Changes to a minibinder against a cytochrome c domain-containing protein

The target is a cytochrome c domain-containing protein from Gammaproteobacteria.

Target sequence: MQLVADLTEPQRQLFEQGKLSAHTCKACHGRAGISNSPMYPSIAGQAETELANALLAYRSGERKHALMTPQARGLNDAEISALAFYFSLHTAAPE

Starting binder, 82 residues: SIKRAARRFIRLARMIAAIALAAPDPKDPHIIELVENSRHTAQDMIEYLRAYIAKNGPSPETRRLIRALRRYRRKFKRILNR

Predicted structure:
């Protein structure tokens, strides 16, 4: 809660961009970024840089996955940044 | 933008449908959950695009996107019912 209310205007814009881009992610990773399926990891609350680096690695082909590679290839840099910021602000999955 | 997100989802929906139809067990609960979540996502994106059209007016692209999303929503429903 505090994170959205405390955002600067540029950060709020980035959050909203991520929210729009995230619709596709939620089909597999869960509405809050928490997955109950062994096929898909939870992404909520991961560090922003780790989320961005994972998406970049899929996009470049350095990491390969039948579903994530084509998804990442459809993302431009702005969308990757926005998604990473958006999900990093979510509450992480329980350990 | 919502239009870029819709285009990405439509590409994903094509792959999800292919995975579900090729699955060895059509009653695998993880496949069913994936298809159900995908149908729900298609519905959400249709509604978001309708709101976008109400505010900004229709366009050929937004009409095409809604038609494609409706096609995949129907396809997912058929897959769940097989």
């Amino acid at each position: 809660m505090q994170l959205v209310a405390d955002l600067t205007e540029p950060q709020r814009q980035l959050f909203e961009q991520g929210k729009l881009s995230a619709h596709t992610c939620k089909a597999c990773h869960g509405r809050a970024g928490i997955s109950n399926s062994p096929m898909y990891p939870s992404i909520a609350g991961q560090a922003e840089t780790e989320l961005a680096n994972a998406l970049l690695a899929y996009r470049s082909g350095e990491r390969k996955h039948a579903l994530m590679t084509p998804q990442a290839r459809g993302l431009n840099d702005a969308e990757i940044s926005a998604l990473a910021f958006y999900f990093s602000l979510h509450t992480a999955a329980p350990e | 933008s919502i239009k870029r997100a819709a285009r990405r989802f439509i590409r994903l929906a094509r792959m999800i449908a292919a995975i579900a139809l090729a699955a060895p067990d059509p009653k695998d609960p993880h496949i069913i959950e994936l298809v159900e979540n995908s149908r729900h996502t298609a519905q959400d994106m249709i509604e978001y695009l309708r709101a976008y059209i109400a505010k900004n007016g229709p366009s050929p692209e937004t009409r095409r996107l809604i038609r494609a999303l409706r096609r995949y929503r129907r396809k997912f429903k058929r897959i769940l019912n097989r």

None of these binders has been made or assayed; structures and binding effects alike are computed.

Trial 1. The binder receives R11→H/H30→Y, and the predicted outcome for binding is essentially no change. On helix 1, R11 only grazes target G74, and histidine is similarly marginal near target P70 and Q71. On helix 2, tyrosine keeps the contact of H30 with target P38 and adds S37, to no evident benefit. The starting design remains the reference.

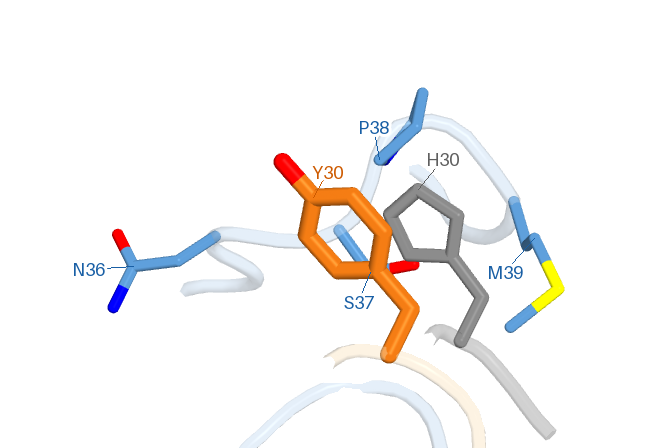
H30→Y beside target N36, S37, P38 and M39, with the old side chain gray, the new one orange and the target's residues blue. Each close-up shows one of several predicted models, with close polar atoms joined by dashes; the discussion ignores those that don't recur across predictions.

Trial 2. R4→H is expected to weaken the complex. R4, early in helix 1, forms a salt bridge with target E79. Histidine is shorter and mostly uncharged, so it probably cannot replace that pairing, though the variant cannot be placed reliably on the target. R4 stays.

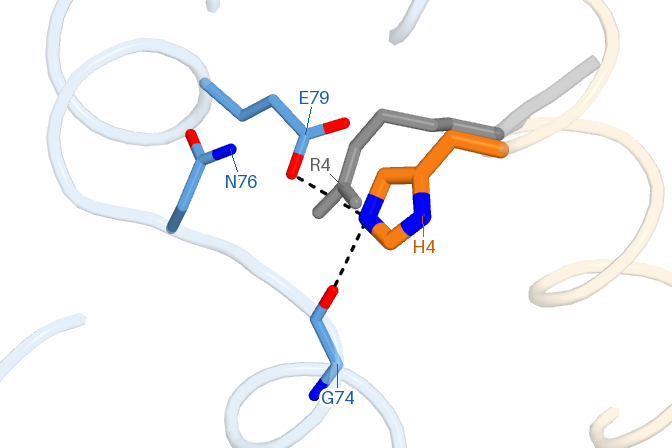
R4→H near target G74, N76 and E79.

Trial 3. The M45→Y variant's affinity is estimated to be higher than that of the reference. On helix 2, methionine simply rests against target H23. Tyrosine keeps that contact and hydrogen-bonds to the backbone of target L20, S21 and T24, and to the T24 side chain. Binder D44 and Y48 also gain hydrogen bonds to H23, while binder L12 loses contact with T24. A ring tipped with a hydroxyl seems to suit the polar groups of this target helix. The variant becomes the reference.

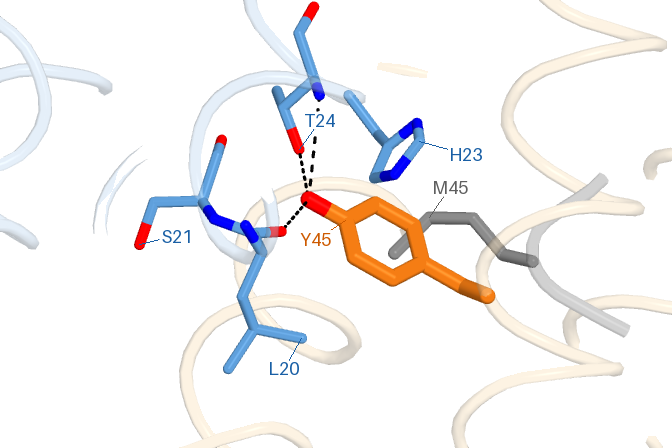
M45→Y with target L20, S21, H23 and T24.

Trial 4. Modelled engagement of the target by the H30→D/T41→S variant intensifies. Aspartate keeps contact with target S37 but leaves P38. Serine, on helix 2, touches target H23 and bonds to its backbone just as threonine does. Elsewhere in the binder, L12 regains target T24 and Y45 adds a bond to the H23 backbone, while Y48 loses its bond to H23. Smaller side chains may let the helix settle closer, but neither change can be credited alone. Both enter the reference.

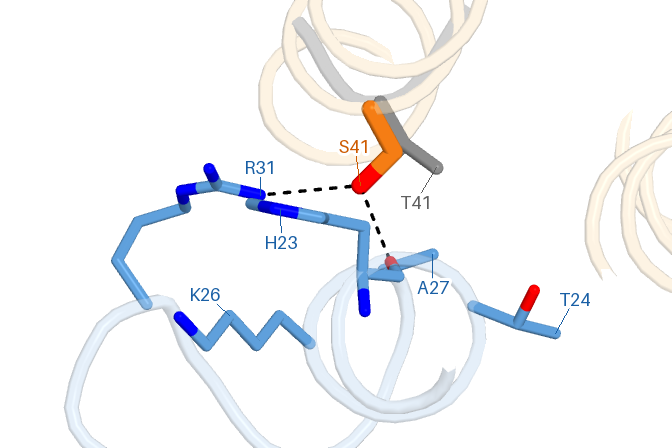
T41→S among target H23, T24, K26, A27 and R31.

Trial 5. The Y45→F variant is predicted to bind far more weakly than the reference. Phenylalanine still lies against target L20 and H23, but all the hydrogen bonds from this position disappear. Binder R8, D30 and S41 also lose contacts, although A5 and F9 gain some. Since only the hydroxyl is removed, its bonding is the likely source of tyrosine's advantage. Y45 stays.

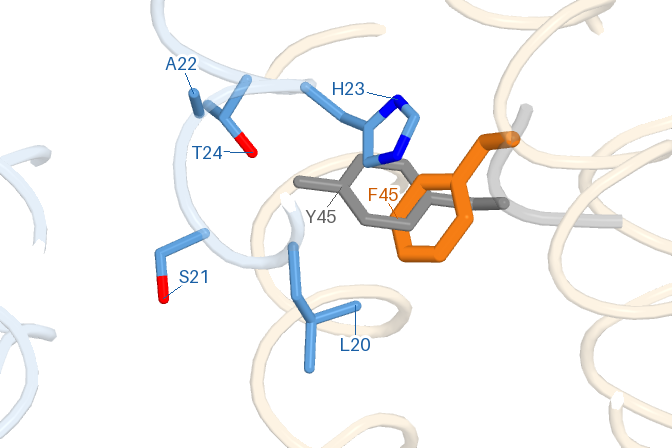
Y45→F alongside target L20, S21, A22, H23 and T24.

Trial 6. The change is F9→L, and the computed outcome for binding is a large decline. F9 on helix 1 sits against target T24, whereas leucine only brushes H23 and T24. Binder L12 loses target Q71, S41 loses its close fit against H23, and D30 shifts from S37 to M39. The ring's bulk apparently helps seat both helices. F9 stays.

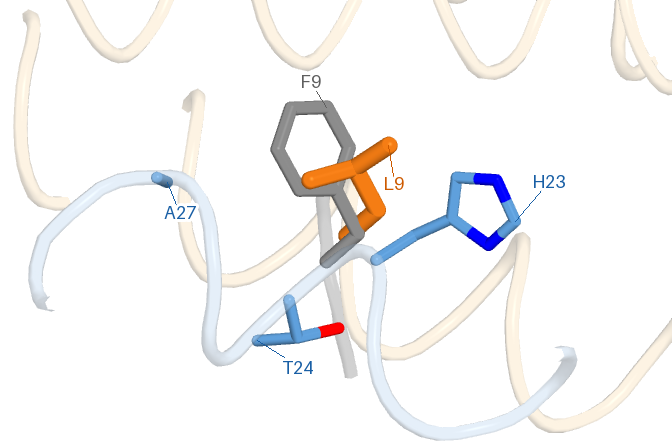
F9→L near target H23, T24 and A27.

Trial 7. I19→L/H40→F is expected to weaken the complex. I19 on helix 1 makes a hydrophobic contact with target L67 that leucine does not maintain. On helix 2, phenylalanine lies against target R31 as histidine does. The lost L67 contact is a plausible cause, but the changes are not separated. The reference stands.

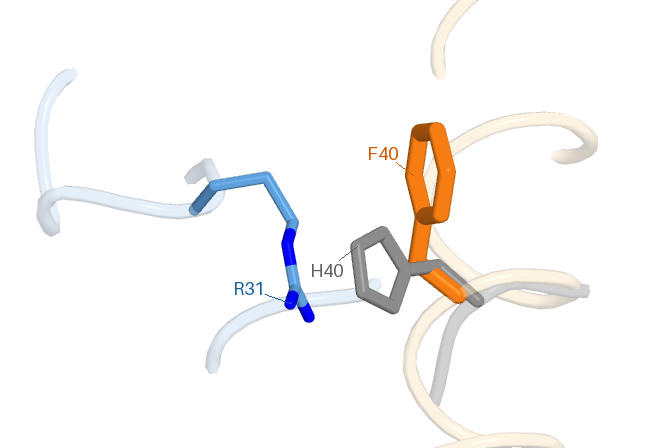
H40→F beside target R31.

Trial 8. The I2→E/Y45→R variant's affinity is estimated to be far below that of the reference. Binder I2 and Y45 both touch target L20, and Y45 also supplies its hydrogen bonds. The variant has no dependable modelled position, so its contacts are unknown. Placing charges beside a leucine and removing the tyrosine could each be costly. Neither change is kept.

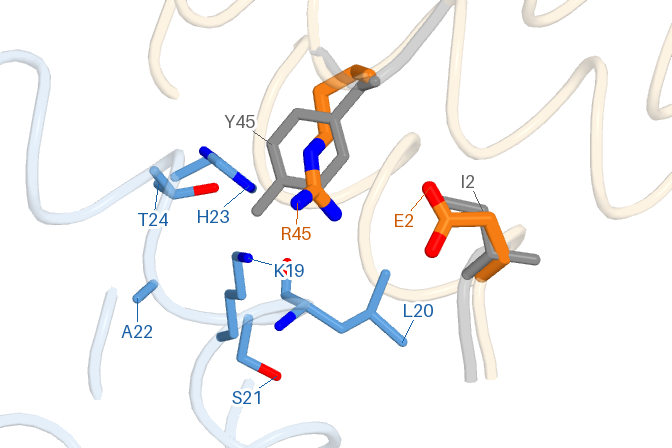
Y45→R and I2→E, laid onto the earlier design's pose, with target K19, L20, S21, A22, H23 and T24.

Trial 9. Predicted engagement by the I19→W/N37→L variant wanes sharply. In the reference, I19 meets target L67, and N37 on helix 2 meets target A27. Tryptophan may be too bulky, or leucine may suit its polar surroundings poorly, but the binding arrangement is too uncertain to tell. Both changes are dropped.

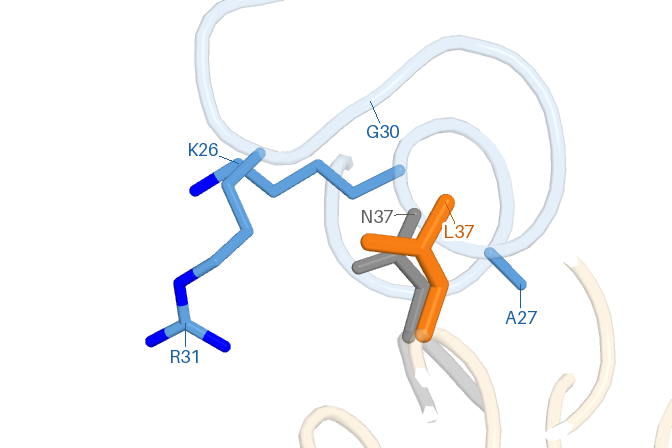
N37→L near target K26, A27, G30 and R31.

Trial 10. The L12→F variant is predicted to bind more weakly than the reference. Phenylalanine keeps leucine's contacts with target T24 and Q71 and extends to A27 and C28. However, binder D30 loses target S37, L34 loses Y40, and Y45 loses its bond to the T24 backbone. The larger ring may gain its contacts by displacing helix 2. L12 stays.

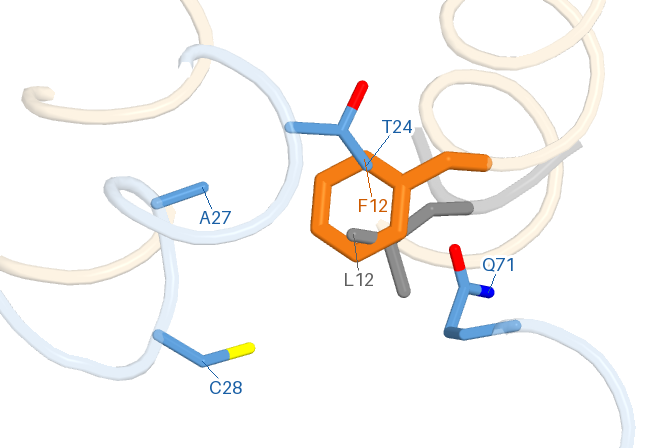
L12→F among target T24, A27, C28 and Q71.

Trial 11. The binder receives D30→S/L34→M, and the predicted outcome for binding is an improvement. Serine turns a simple contact with target S37 into a hydrogen bond. Methionine, further along helix 2, lies against target C28 and Y40 as leucine does. The new bond or methionine's flexibility could account for the gain. The pair is carried forward as the reference.

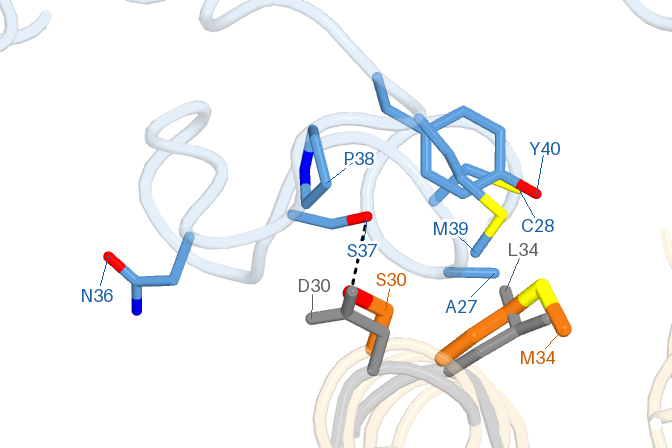
L34→M and D30→S with target A27, C28, N36, S37, P38, M39 and Y40.

Trial 12. R8→I/D44→E is expected to weaken the complex. R8 on helix 1 lies along target G74 and L75, bonds to the G74 backbone and forms a salt bridge with E79. Isoleucine hardly reaches them, although binder R4 gains contact with E79. On helix 2, glutamate still touches target H23 but lacks aspartate's hydrogen bond to it and salt bridge with R31. Either set of polar losses could matter. The reference stands.

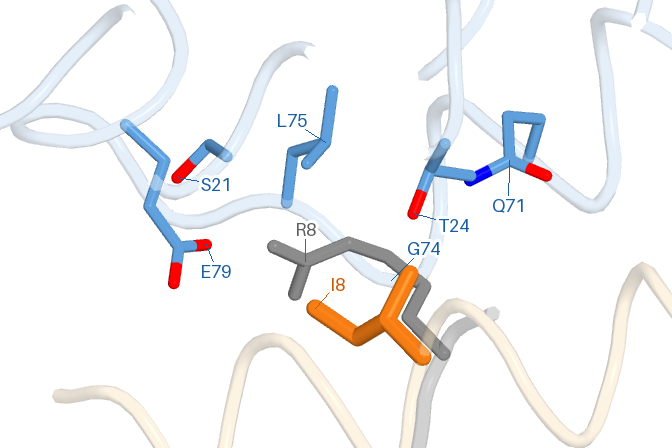
R8→I near target S21, T24, Q71, G74, L75 and E79.

Trial 13. The I31→H/D44→W variant's affinity is estimated to be lower than that of the reference. I31 on helix 2 only skims target M39, and histidine finds no lasting partner. Tryptophan spreads over target K19, L20 and H23 but gives up the polar bonds of D44. Binder I2 also loses L20, S30 its bond to S37, and Y45 its bond to the S21 backbone. The added surface apparently does not repay these losses. Neither change is kept.

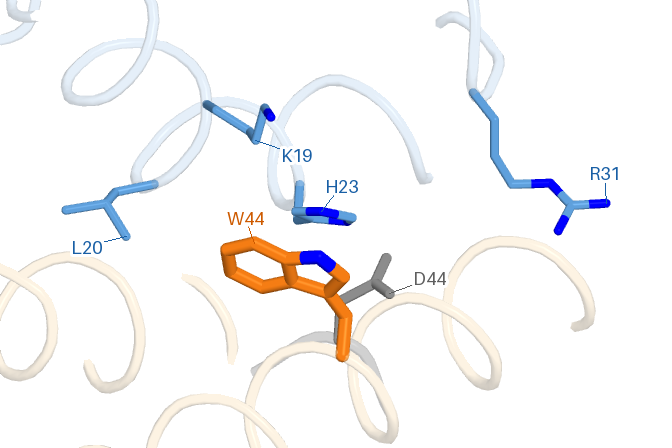
D44→W beside target K19, L20, H23 and R31.

Trial 14. Modelled engagement by the I2→L/R8→G variant wanes. Leucine preserves the contact with target L20. Glycine forfeits arginine's interactions with target G74, L75 and E79 and may also loosen helix 1, making it the likelier cause. The reference is unchanged.

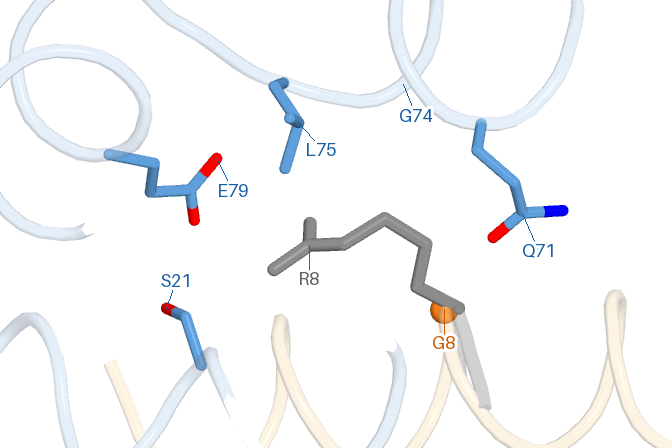
R8→G near target S21, Q71, G74, L75 and E79.

Trial 15. The L12→I/S38→N variant is predicted to bind far more weakly than the reference. Isoleucine still meets target T24 and Q71, and asparagine on helix 2 presses more closely on target A27 than serine does. Binder R8, however, trades its bonds to target G74 and E79 for bonds to S21 and T24, and binder A5 replaces I2 against L20. This suggests a shift of helix 1, which either change might cause. Both are dropped.

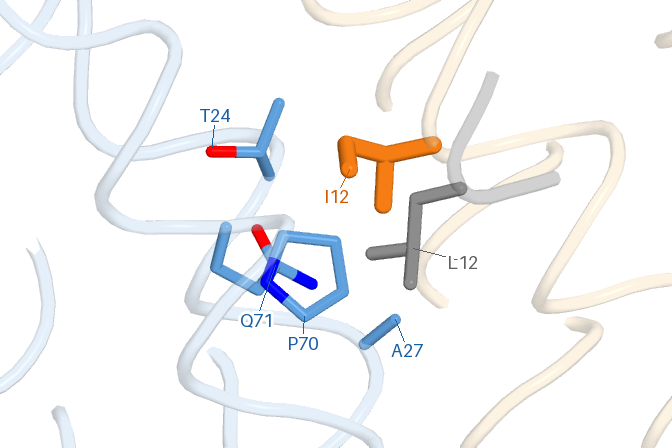
L12→I among target T24, A27, P70 and Q71.

Trial 16. The change is R8→I alone, and the computed outcome for binding is a large decline. The bonds to target G74 and E79 vanish, leaving only glancing contacts. This isolates the cost of replacing arginine, probably its reach and charge. The milder decline in trial 12 hints that D44→E partly compensates there, though the contacts do not clearly show how. R8 stays.

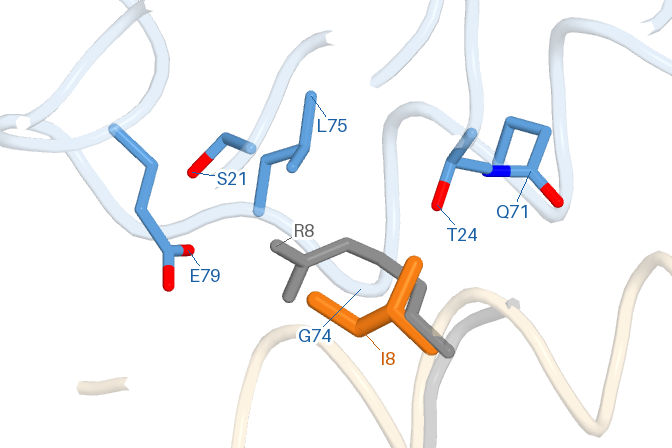
R8→I with target S21, T24, Q71, G74, L75 and E79.

The best design is the reference from trial 11, carrying H30→S/L34→M/T41→S/M45→Y. It is predicted to bind far better than the start, with a confidently modelled interface.

Final binder: SIKRAARRFIRLARMIAAIALAAPDPKDPSIIEMVENSRHSAQDYIEYLRAYIAKNGPSPETRRLIRALRRYRRKFKRILNR

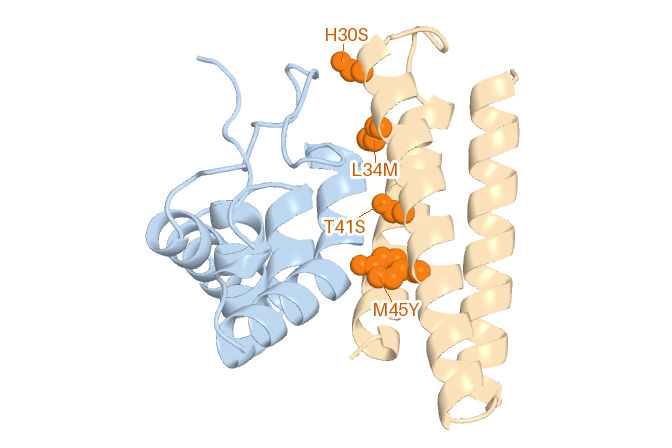
The final complex, with the target pale blue, the binder pale orange and the side chains that differ from the start as orange spheres.

Against this target, the predictions favor a tyrosine at binder position 45, whose hydroxyl can bond into the target helix from L20 to T24. They favor arginines at binder positions 4 and 8 facing target G74 and E79, and phenylalanine at 9 with leucine at 12 around target T24. Support from paired changes is less direct: isoleucine at 19 against target L67, serine at 30 by S37, methionine at 34 against C28 and Y40, serine at 41 by H23, and a hydrophobic residue at 2 against L20. Binder D44 bonds to target H23 and R31, though glutamate is not ruled out. The predictions disfavor removing the Y45 hydroxyl, replacing either arginine with a shorter neutral residue, shrinking F9, and adding bulk that makes new contacts at the expense of existing hydrogen bonds.